The surface of the bacterial dioxygenase AlkB that this nanobody covers is made of largely hydrophobic strands, bordered by helices and loops. AlkB is an enzyme that repairs alkylated DNA.

The target sequence: MNPHPWTFTLLEIKQRVEQLAQVSFNSVLLNLYRNGSDGVSWHSDDELELAPGQTIASVSFGGTRRFMMKHKTKTEAAKFELKLTHGSVLLMRGETQQHWLHQVPKTKKKVDPRINLTFRVIR

The starting nanobody: QVQLVESGGGLVRTGGSLRLSCAASGSFSSKVDFKWYRQAPGLQREWIATIRSDGGVNYASSVEGRFTGSRENEETVYLYLNNLEPEDTAVYYCEVVFGDIVLLYWGQGTQVTVSS

Predicted structure:
């Protein structure tokens, strides 16, 4: 039997992300984006059970997807777009969720499957 | 596409010099900061420089006077490493920072090795 390529376990991923973010996370959400028909509309991660001002960490694996952010109250000048590729780590700290919306838009282009892990601190 | 690419590492002798580069791609509506870190085996990663969006550069005391950061454009920065010492041996990484939002690539960095 040939050995499989090295892959990270969820615990190893969590520990590495905690080291990068300097935060201990107690929650992880897994999202599978199978193809371009999967996406998530503009929203914030601002549920009441989240501790205010806590860091949220998003780790992407697999296919590349567009990730867009816009400010909740400012207009066109407060927008930006990232491409979240395999191995991207996005840290959203401070008051990001209070002031910004984000989305992963759907697309008709062929895209590979993407897994996203969202690490959070739930109170 | 690659979001963030570090390059320019290599093997040099004590007293040598290298230029590292960090290139990011994205559609930024505002200027971003770039931060440089390094990590030697078995050690925690160390912040070494911040190349600010206003053009200023902050340095850790361990490298001040020897390293120089500069910005080529909105997406590319350099870190010039001069008078290198064996203690500078590490993998060097960069991050893109926009306010409270940080993007980095879980990956490769660029290896700098300084021989005695």
């Amino acid at each position: 039997m040939n050995p499989h390529p090295w892959t990270f376990t969820l615990l190893e991923i969590k520990q590495r992300v905690e080291q990068l973010a300097q935060v201990s996370f107690n929650s992880v959400l897994l999202n599978l984006y199978r193809n371009g028909s999967d996406g998530v509309s503009w929203h914030s991660d601002d549920e009441l059970e989240l501790a205010p001002g806590q860091t949220i960490a998003s780790v992407s694996f697999g296919g590349t997807r567009r990730f867009m952010m816009k400010h909740k109250t400012k207009t066109e000048a407060a927008k930006f777009e990232l491409k979240l590729t395999h191995g991207s780590v996005l840290l959203m700290r401070g008051e990001t969720q209070q002031h910004w919306l984000h989305q992963v838009p759907k697309t008709k282009k062929k895209v590979d499957p993407r897994i996203n892990l969202t690490f959070r601190v739930i109170r | 596409q690659v979001q963030l690419v570090e390059s320019g590492g290599g093997l040099v002798r004590t007293g040598g010099s290298l230029r590292l580069s960090c290139a990011a791609s994205g559609s930024f509506s505002s200027k971003v900061d770039f931060k440089w870190y390094r990590q030697a085996p078995g050690l925690q990663r160390e912040w070494i420089a911040t190349i600010r969006s206003d053009g200023g550069v902050n340095y850790a005391s361990s490298v001040e006077g020897r390293f120089t950061g500069s910005r080529e454009n909105e997406e590319t920065v350099y870190l010039y490493l001069n008078n290198l010492e064996p203690e500078d041996t590490a993998v060097y990484y960069c991050e893109v920072v926009f306010g409270d939002i940080v993007l980095l690539y879980w990956g490769q960095g660029t290896q700098v090795t300084v021989s005695s």

Every structure here is computed, and every effect on binding is a call made from a predicted interface, never a measurement. Residues are numbered sequentially along each chain, with no antibody scheme.

The binder's CDR3 lies along the target strand and loop running from G87 to R93, and its CDR1 meets the neighboring strand around target E81. Swaps are always in the binder. Each mutant is compared with the reference, the best design so far, which at first is the starting nanobody.

The mutant with S to H at position 27, F to V at position 98 and G to P at position 99 is one to drop: it is predicted to bind far worse. In the reference, binder S27 pairs its backbone with target E81, and F98 rests against target F80 and W100. The mutant cannot be placed reliably. Proline may restrict a turn that glycine allows, but the swaps cannot be separated.

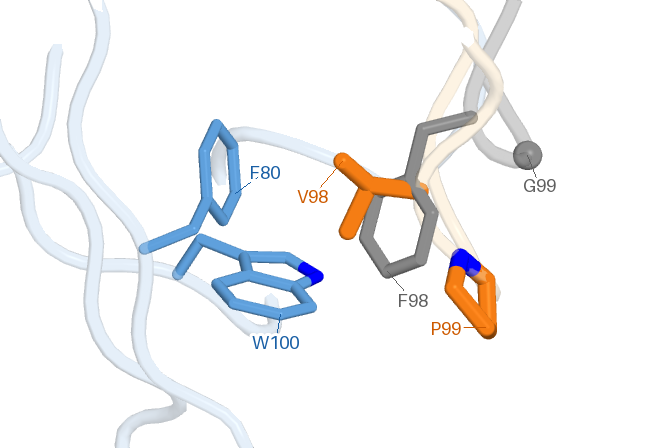
Binder swaps F to V at position 98 and G to P at position 99 near target F80 and W100, with old side chains gray, new ones orange and target residues blue. Here and below, any dashes link polar atoms that lie close in one sampled model; a bond that most other predictions lack is treated as absent in the text.

Applied together, S to A at position 30 and D to L at position 100 are predicted to be about neutral, so the reference stays. Position 30 makes no lasting contact either way. Leucine keeps the backbone pairing with target R93 and the packing against R93 and G94, but gives up aspartate's hydrogen bond to the E95 backbone. That bond appears dispensable.

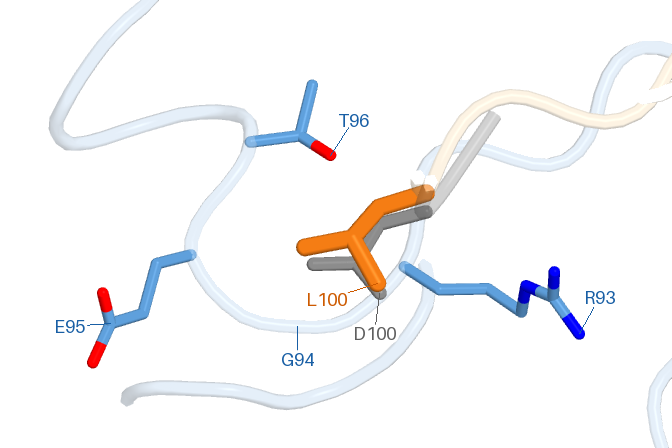
D to L at position 100, beside target R93, G94, E95 and T96.

Put simply, S to N at position 27 with F to L at position 98 should leave the binder sticking about as before. Asparagine preserves the backbone pairing with target E81. Leucine still reaches target F80, though not W100, suggesting that position 98 can do without a ring.

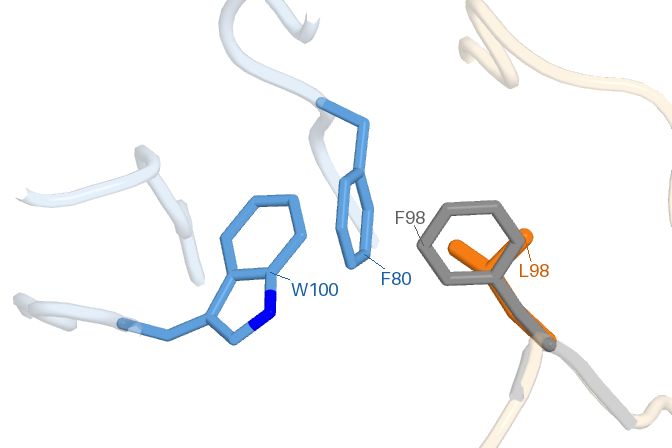
F to L at position 98, with target F80 and W100.

Combining V to S at position 97 with D to G at position 100 disfavors predicted binding. Neither residue at 97 holds on to the target. Glycine still pairs with target R93 and finds a hydrogen bond to T96, but loses the packing against R93 and G94 and the bond to E95. Backbone bonds alone may be too little here.

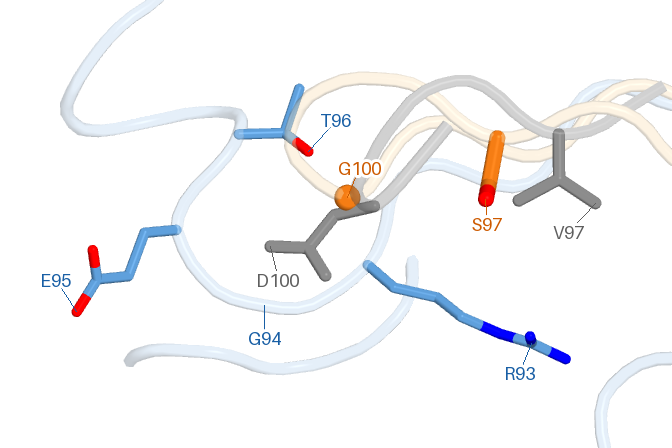
D to G at position 100 and V to S at position 97, with target R93 through T96.

The mutant with L to D at position 103 and Y to S at position 105 is a drop, with far weaker binding predicted. Binder L103 sits against target L82 and L90, while Y105 only grazes T85, G87 and S88. No dependable complex emerges, plausibly because a charge among leucines loses its water and finds no partner.

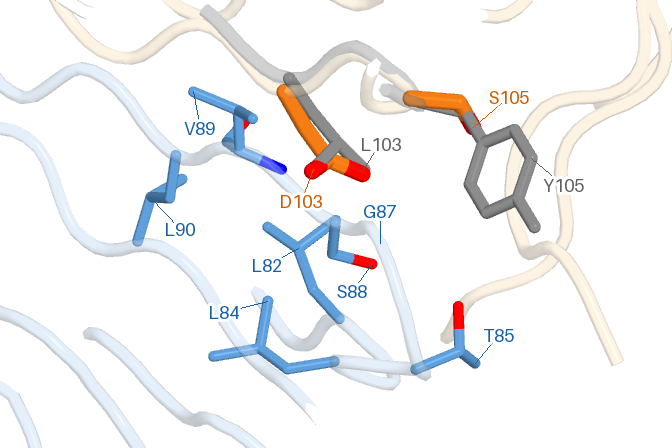
L to D at position 103 and Y to S at position 105, near target L82, S88 and L90.

Applied to this binder, D to F at position 100, V to M at position 102 and L to A at position 104 are predicted to be highly detrimental. The original residues pair their backbones with target R93, L91 and V89, respectively, and L104 also covers L20 and V89. The mutant's position is uncertain. Alanine's smaller hydrophobic surface is one possible cause, and added bulk at the other sites is another.

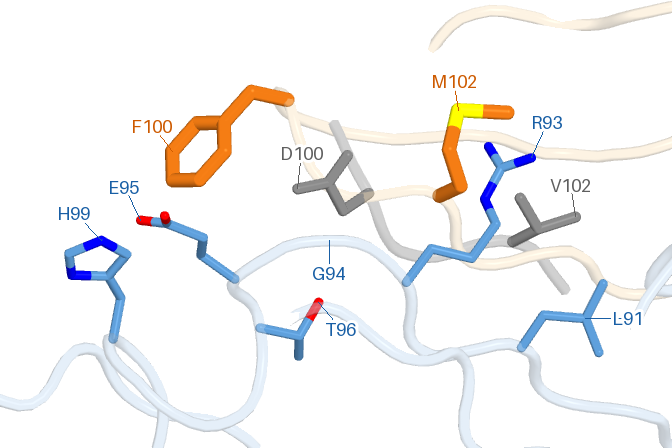
D to F at position 100 and V to M at position 102, laid onto the earlier pose near target L91 and R93.

Put simply, F to R at position 98 with Y to I at position 105 is expected to make the binder stick more tightly, and this mutant becomes the reference. Arginine lets go of target W100 but stays against F80, and its long, charged side chain can suit an aromatic face. Isoleucine settles against target S88, which tyrosine only brushed. Its branched shape also favors a strand, though either swap could supply the gain.

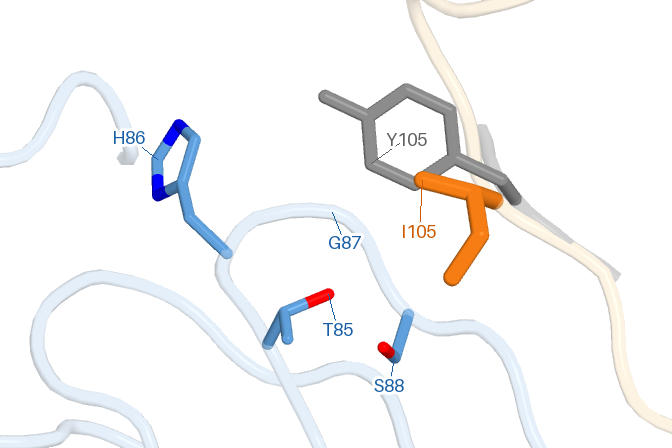
Y to I at position 105, with target T85, H86, G87 and S88.

Within CDR3, V to L at position 97, I to G at position 101 and V to I at position 102 strongly disfavor predicted binding. Binder I101 nestles among target M69, F80 and T96, and V102 lies against L91. The mutant has no trustworthy placement. Removing the whole side chain from that largely hydrophobic cluster is a likely contributor.

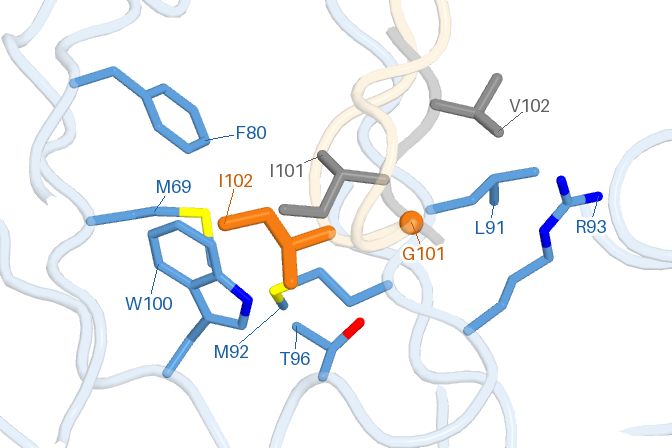
I to G at position 101 and V to I at position 102, laid onto the earlier pose near target M69, F80 and L91.

The mutant with G to S at position 56, R to P at position 98 and V to T at position 102 is a drop, computed to bind far worse. Binder G56, in CDR2, has no stable target contact, whereas R98 meets target F80 and V102 meets L91. The prediction settles on no clear arrangement. Proline may distort the loop, while threonine closely matches valine's shape.

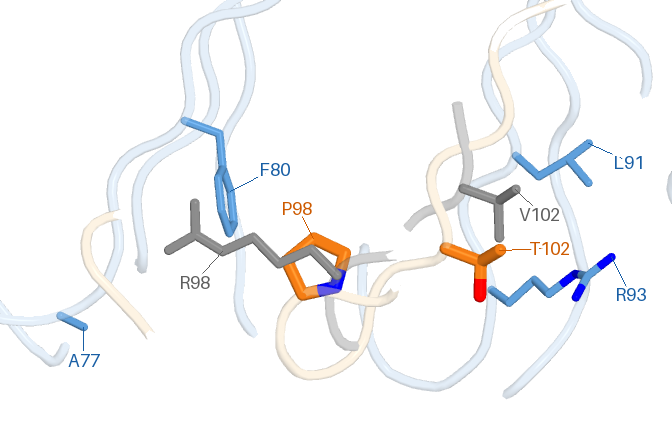
R to P at position 98 and V to T at position 102, with target F80, L91 and R93.

Applied together, D to T at position 100 and L to I at position 103 are predicted to be very detrimental. Threonine keeps hold of target R93 and trades the bond to E95 for bonds to T96 and the R93 backbone. Isoleucine contacts target L82, which leucine only skims in this reference. Elsewhere, binder Q1 leaves target K83 and S27 loses its bond to E81, but these changes hardly explain so large a fall.

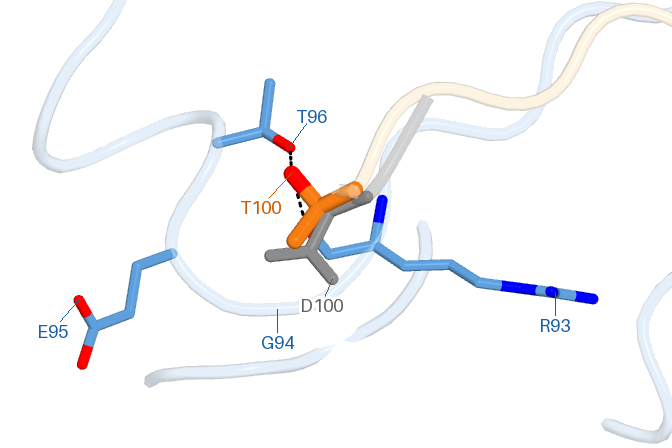
D to T at position 100, beside target R93, G94, E95 and T96.

Put simply, R to Y at position 98 with I to V at position 101 should make the binder stick much less tightly. Tyrosine touches both target F80 and W100. Valine keeps M69 and F80 and exchanges T96 for L90, while binder S27 again loses its bond to target E81. The shorter valine may fill its site less well, though the contacts leave the cause open.

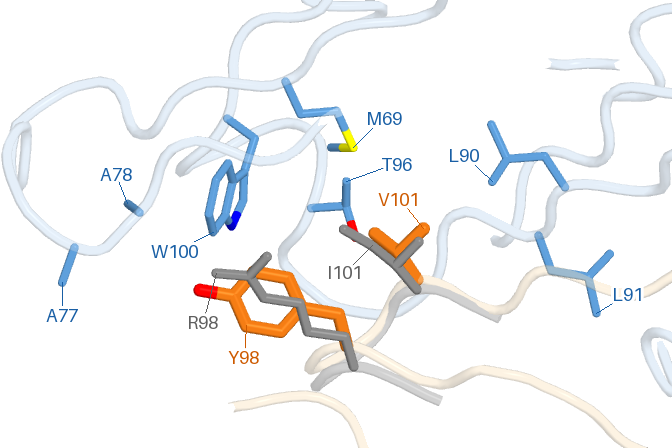
R to Y at position 98 and I to V at position 101, near target M69, L90, T96 and W100.

Combining S to Y at position 53, D to L at position 100 and V to T at position 102 favors predicted binding, and all three swaps pass into the new reference. Position 53, in CDR2, stays clear of the target. Leucine gives up the bond to target E95 but lies against G94 as well as R93, and threonine keeps valine's pairing and packing with L91. Binder I101 gains target L90, while W106 loses V17. The leucine and threonine have each appeared in mutants that brought no gain, so the credit belongs to the combination.

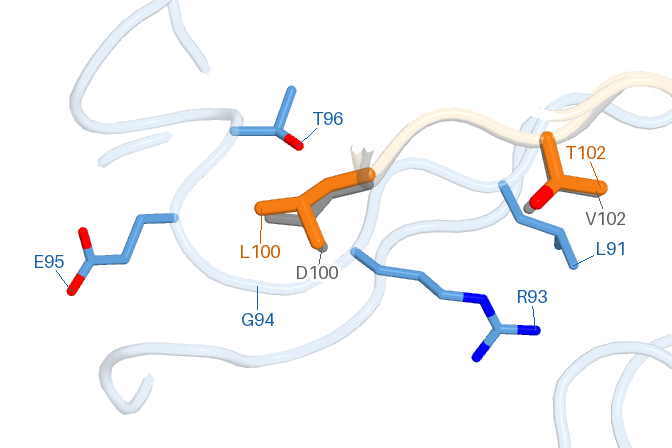
D to L at position 100 and V to T at position 102, with target L91 and R93 through T96.

The mutant with T to V at position 102, L to F at position 103 and L to F at position 104 is a drop, predicted to bind worse. Valine adds contact with target R93. Binder F103 spreads from target L90 onto L82, L84 and S88, and F104 keeps leucine's partners. Meanwhile binder I101 loses target L90 and I105 loses S88, so the rings may be displacing their neighbors.

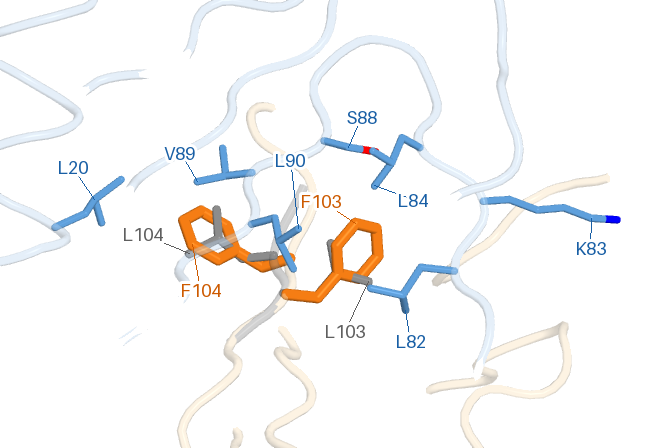
L to F at positions 103 and 104, with target L20, L82, L84, V89 and L90.

Applied to this binder, L to Y at position 100 and T to W at position 102 are predicted to be severely detrimental. The reference residues lie close against target R93, G94 and L91, and the mutant finds no convincing fit. Large rings may keep the backbones too far apart to pair.

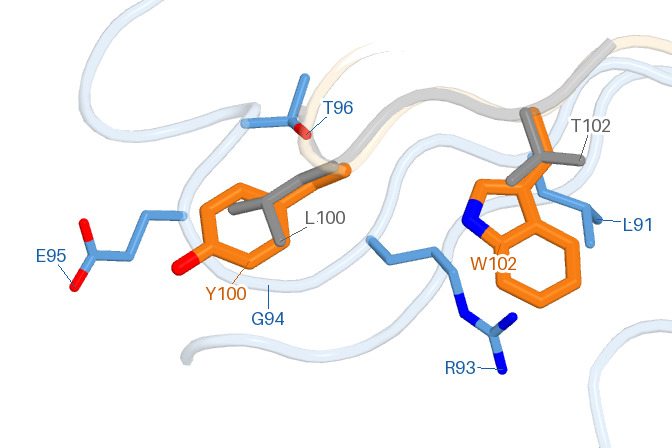
L to Y at position 100 and T to W at position 102, near target L91, R93 and G94.

Put simply, F to Y at position 28, T to I at position 102 and L to I at position 103 are expected to make the binder stick far less tightly. Binder F28 rests on target F80 and L82, T102 on L91, and L103 on L90. The mutant cannot be located with confidence. A hydroxyl on that hydrophobic patch, or altered shapes along the strand, could be responsible.

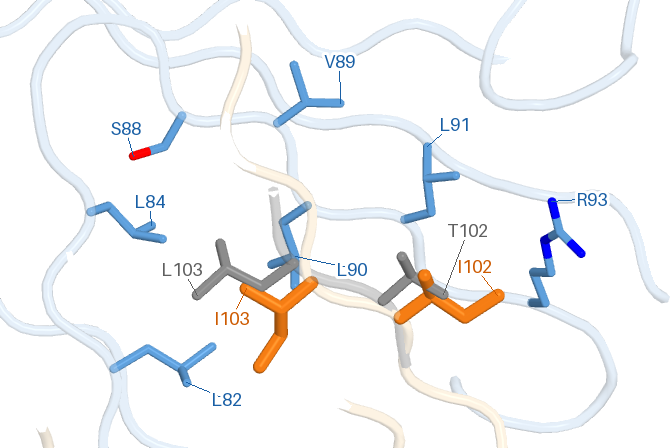
T to I at position 102 and L to I at position 103, with target L82, L90 and L91.

Within CDR3, L to F at position 100, I to E at position 101 and L to Y at position 103 heavily disfavor predicted binding. No reliable complex forms in the model. Glutamate brings a charge to where isoleucine meets target M69, F80, L90 and T96, which is probably costly, and the flanking rings may add crowding.

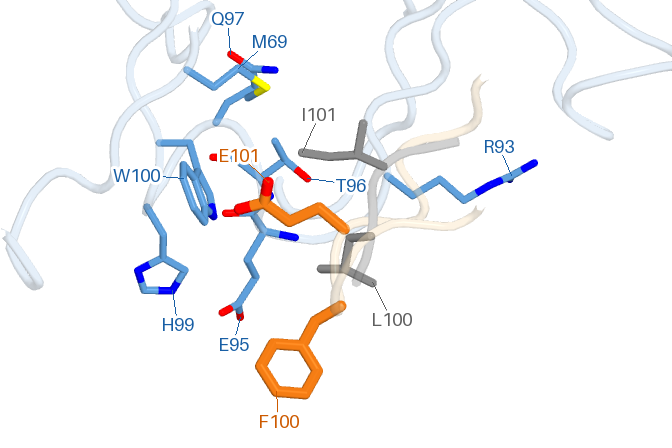
L to F at position 100 and I to E at position 101, laid onto the earlier pose near target M69, R93 and T96.

The mutant with S to Q at position 27 and T to N at position 102 is a drop, with far poorer binding predicted. Glutamine leans on target E81 but loses serine's hydrogen bond to its backbone. Asparagine keeps target L91 and adds packing and a bond to R93, while binder I101 loses L90. Asparagine's weaker preference for strands may matter, but the contacts do not account for the size of the loss.

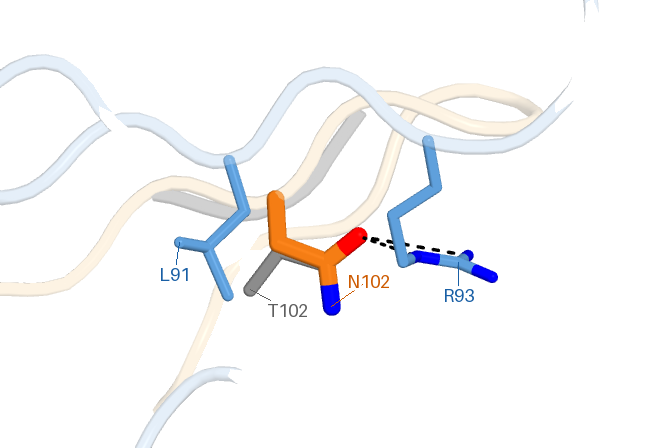
T to N at position 102, with target L91 and R93.

Applied together, L to S at position 100 and L to M at position 103 are predicted to be detrimental. Serine gains hydrogen bonds to target T96 and the R93 backbone but leaves G94, and methionine shifts from target L90 to L82. The new bonds apparently do not repay the lost packing.

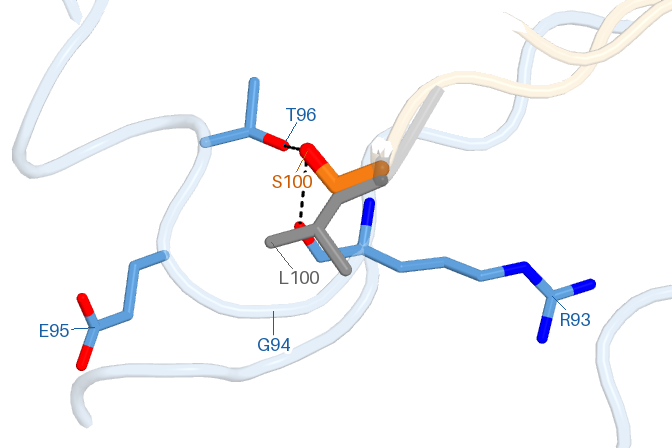
L to S at position 100, beside target R93, G94, E95 and T96.

The best design overall carries S to Y at position 53, F to R at position 98, D to L at position 100, V to T at position 102 and Y to I at position 105. It is predicted to bind far better than the start, with a confidently modelled interface.

Its sequence: QVQLVESGGGLVRTGGSLRLSCAASGSFSSKVDFKWYRQAPGLQREWIATIRYDGGVNYASSVEGRFTGSRENEETVYLYLNNLEPEDTAVYYCEVVRGLITLLIWGQGTQVTVSS

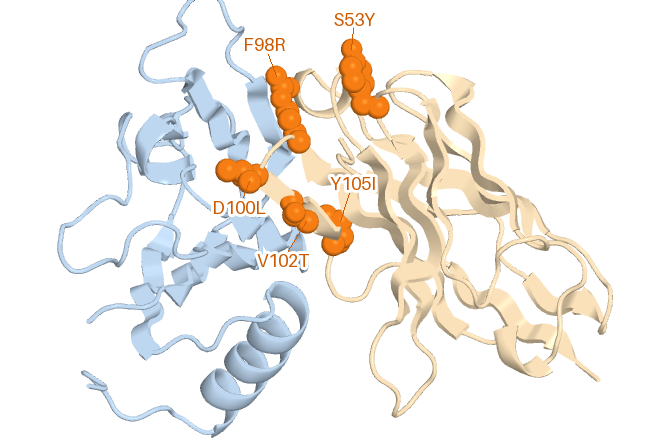
The whole final complex, with the target pale blue, the binder pale orange and side chains that differ from the start as orange spheres.

The predictions favor a binder that lays a strand along this target, with positions 100, 102, 104 and 106 pairing their backbones with target R93, L91, V89 and G87. They favor leucine at 100, a small branched threonine or valine at 102, isoleucine at 101 for the cluster around target M69 and F80, and leucines at 103 and 104 for target L90, L20 and V89. At the edges, the preferred design sets R98 and F28 against target F80, I105 against S88, and a small polar S27 by the E81 backbone. Binder W106, never varied, reaches target I13, R16, V59 and V89.

Since every mutant combines swaps, the cautions are inferences too. The predictions argue against proline at 98 or 99, charge at 101 or 103, smaller side chains at 101 or 104, and aromatic rings at 100 or 102 through 104. Extra contacts alone do not improve predicted binding, and this surface appears to reward side chains that fit closely along the paired strand.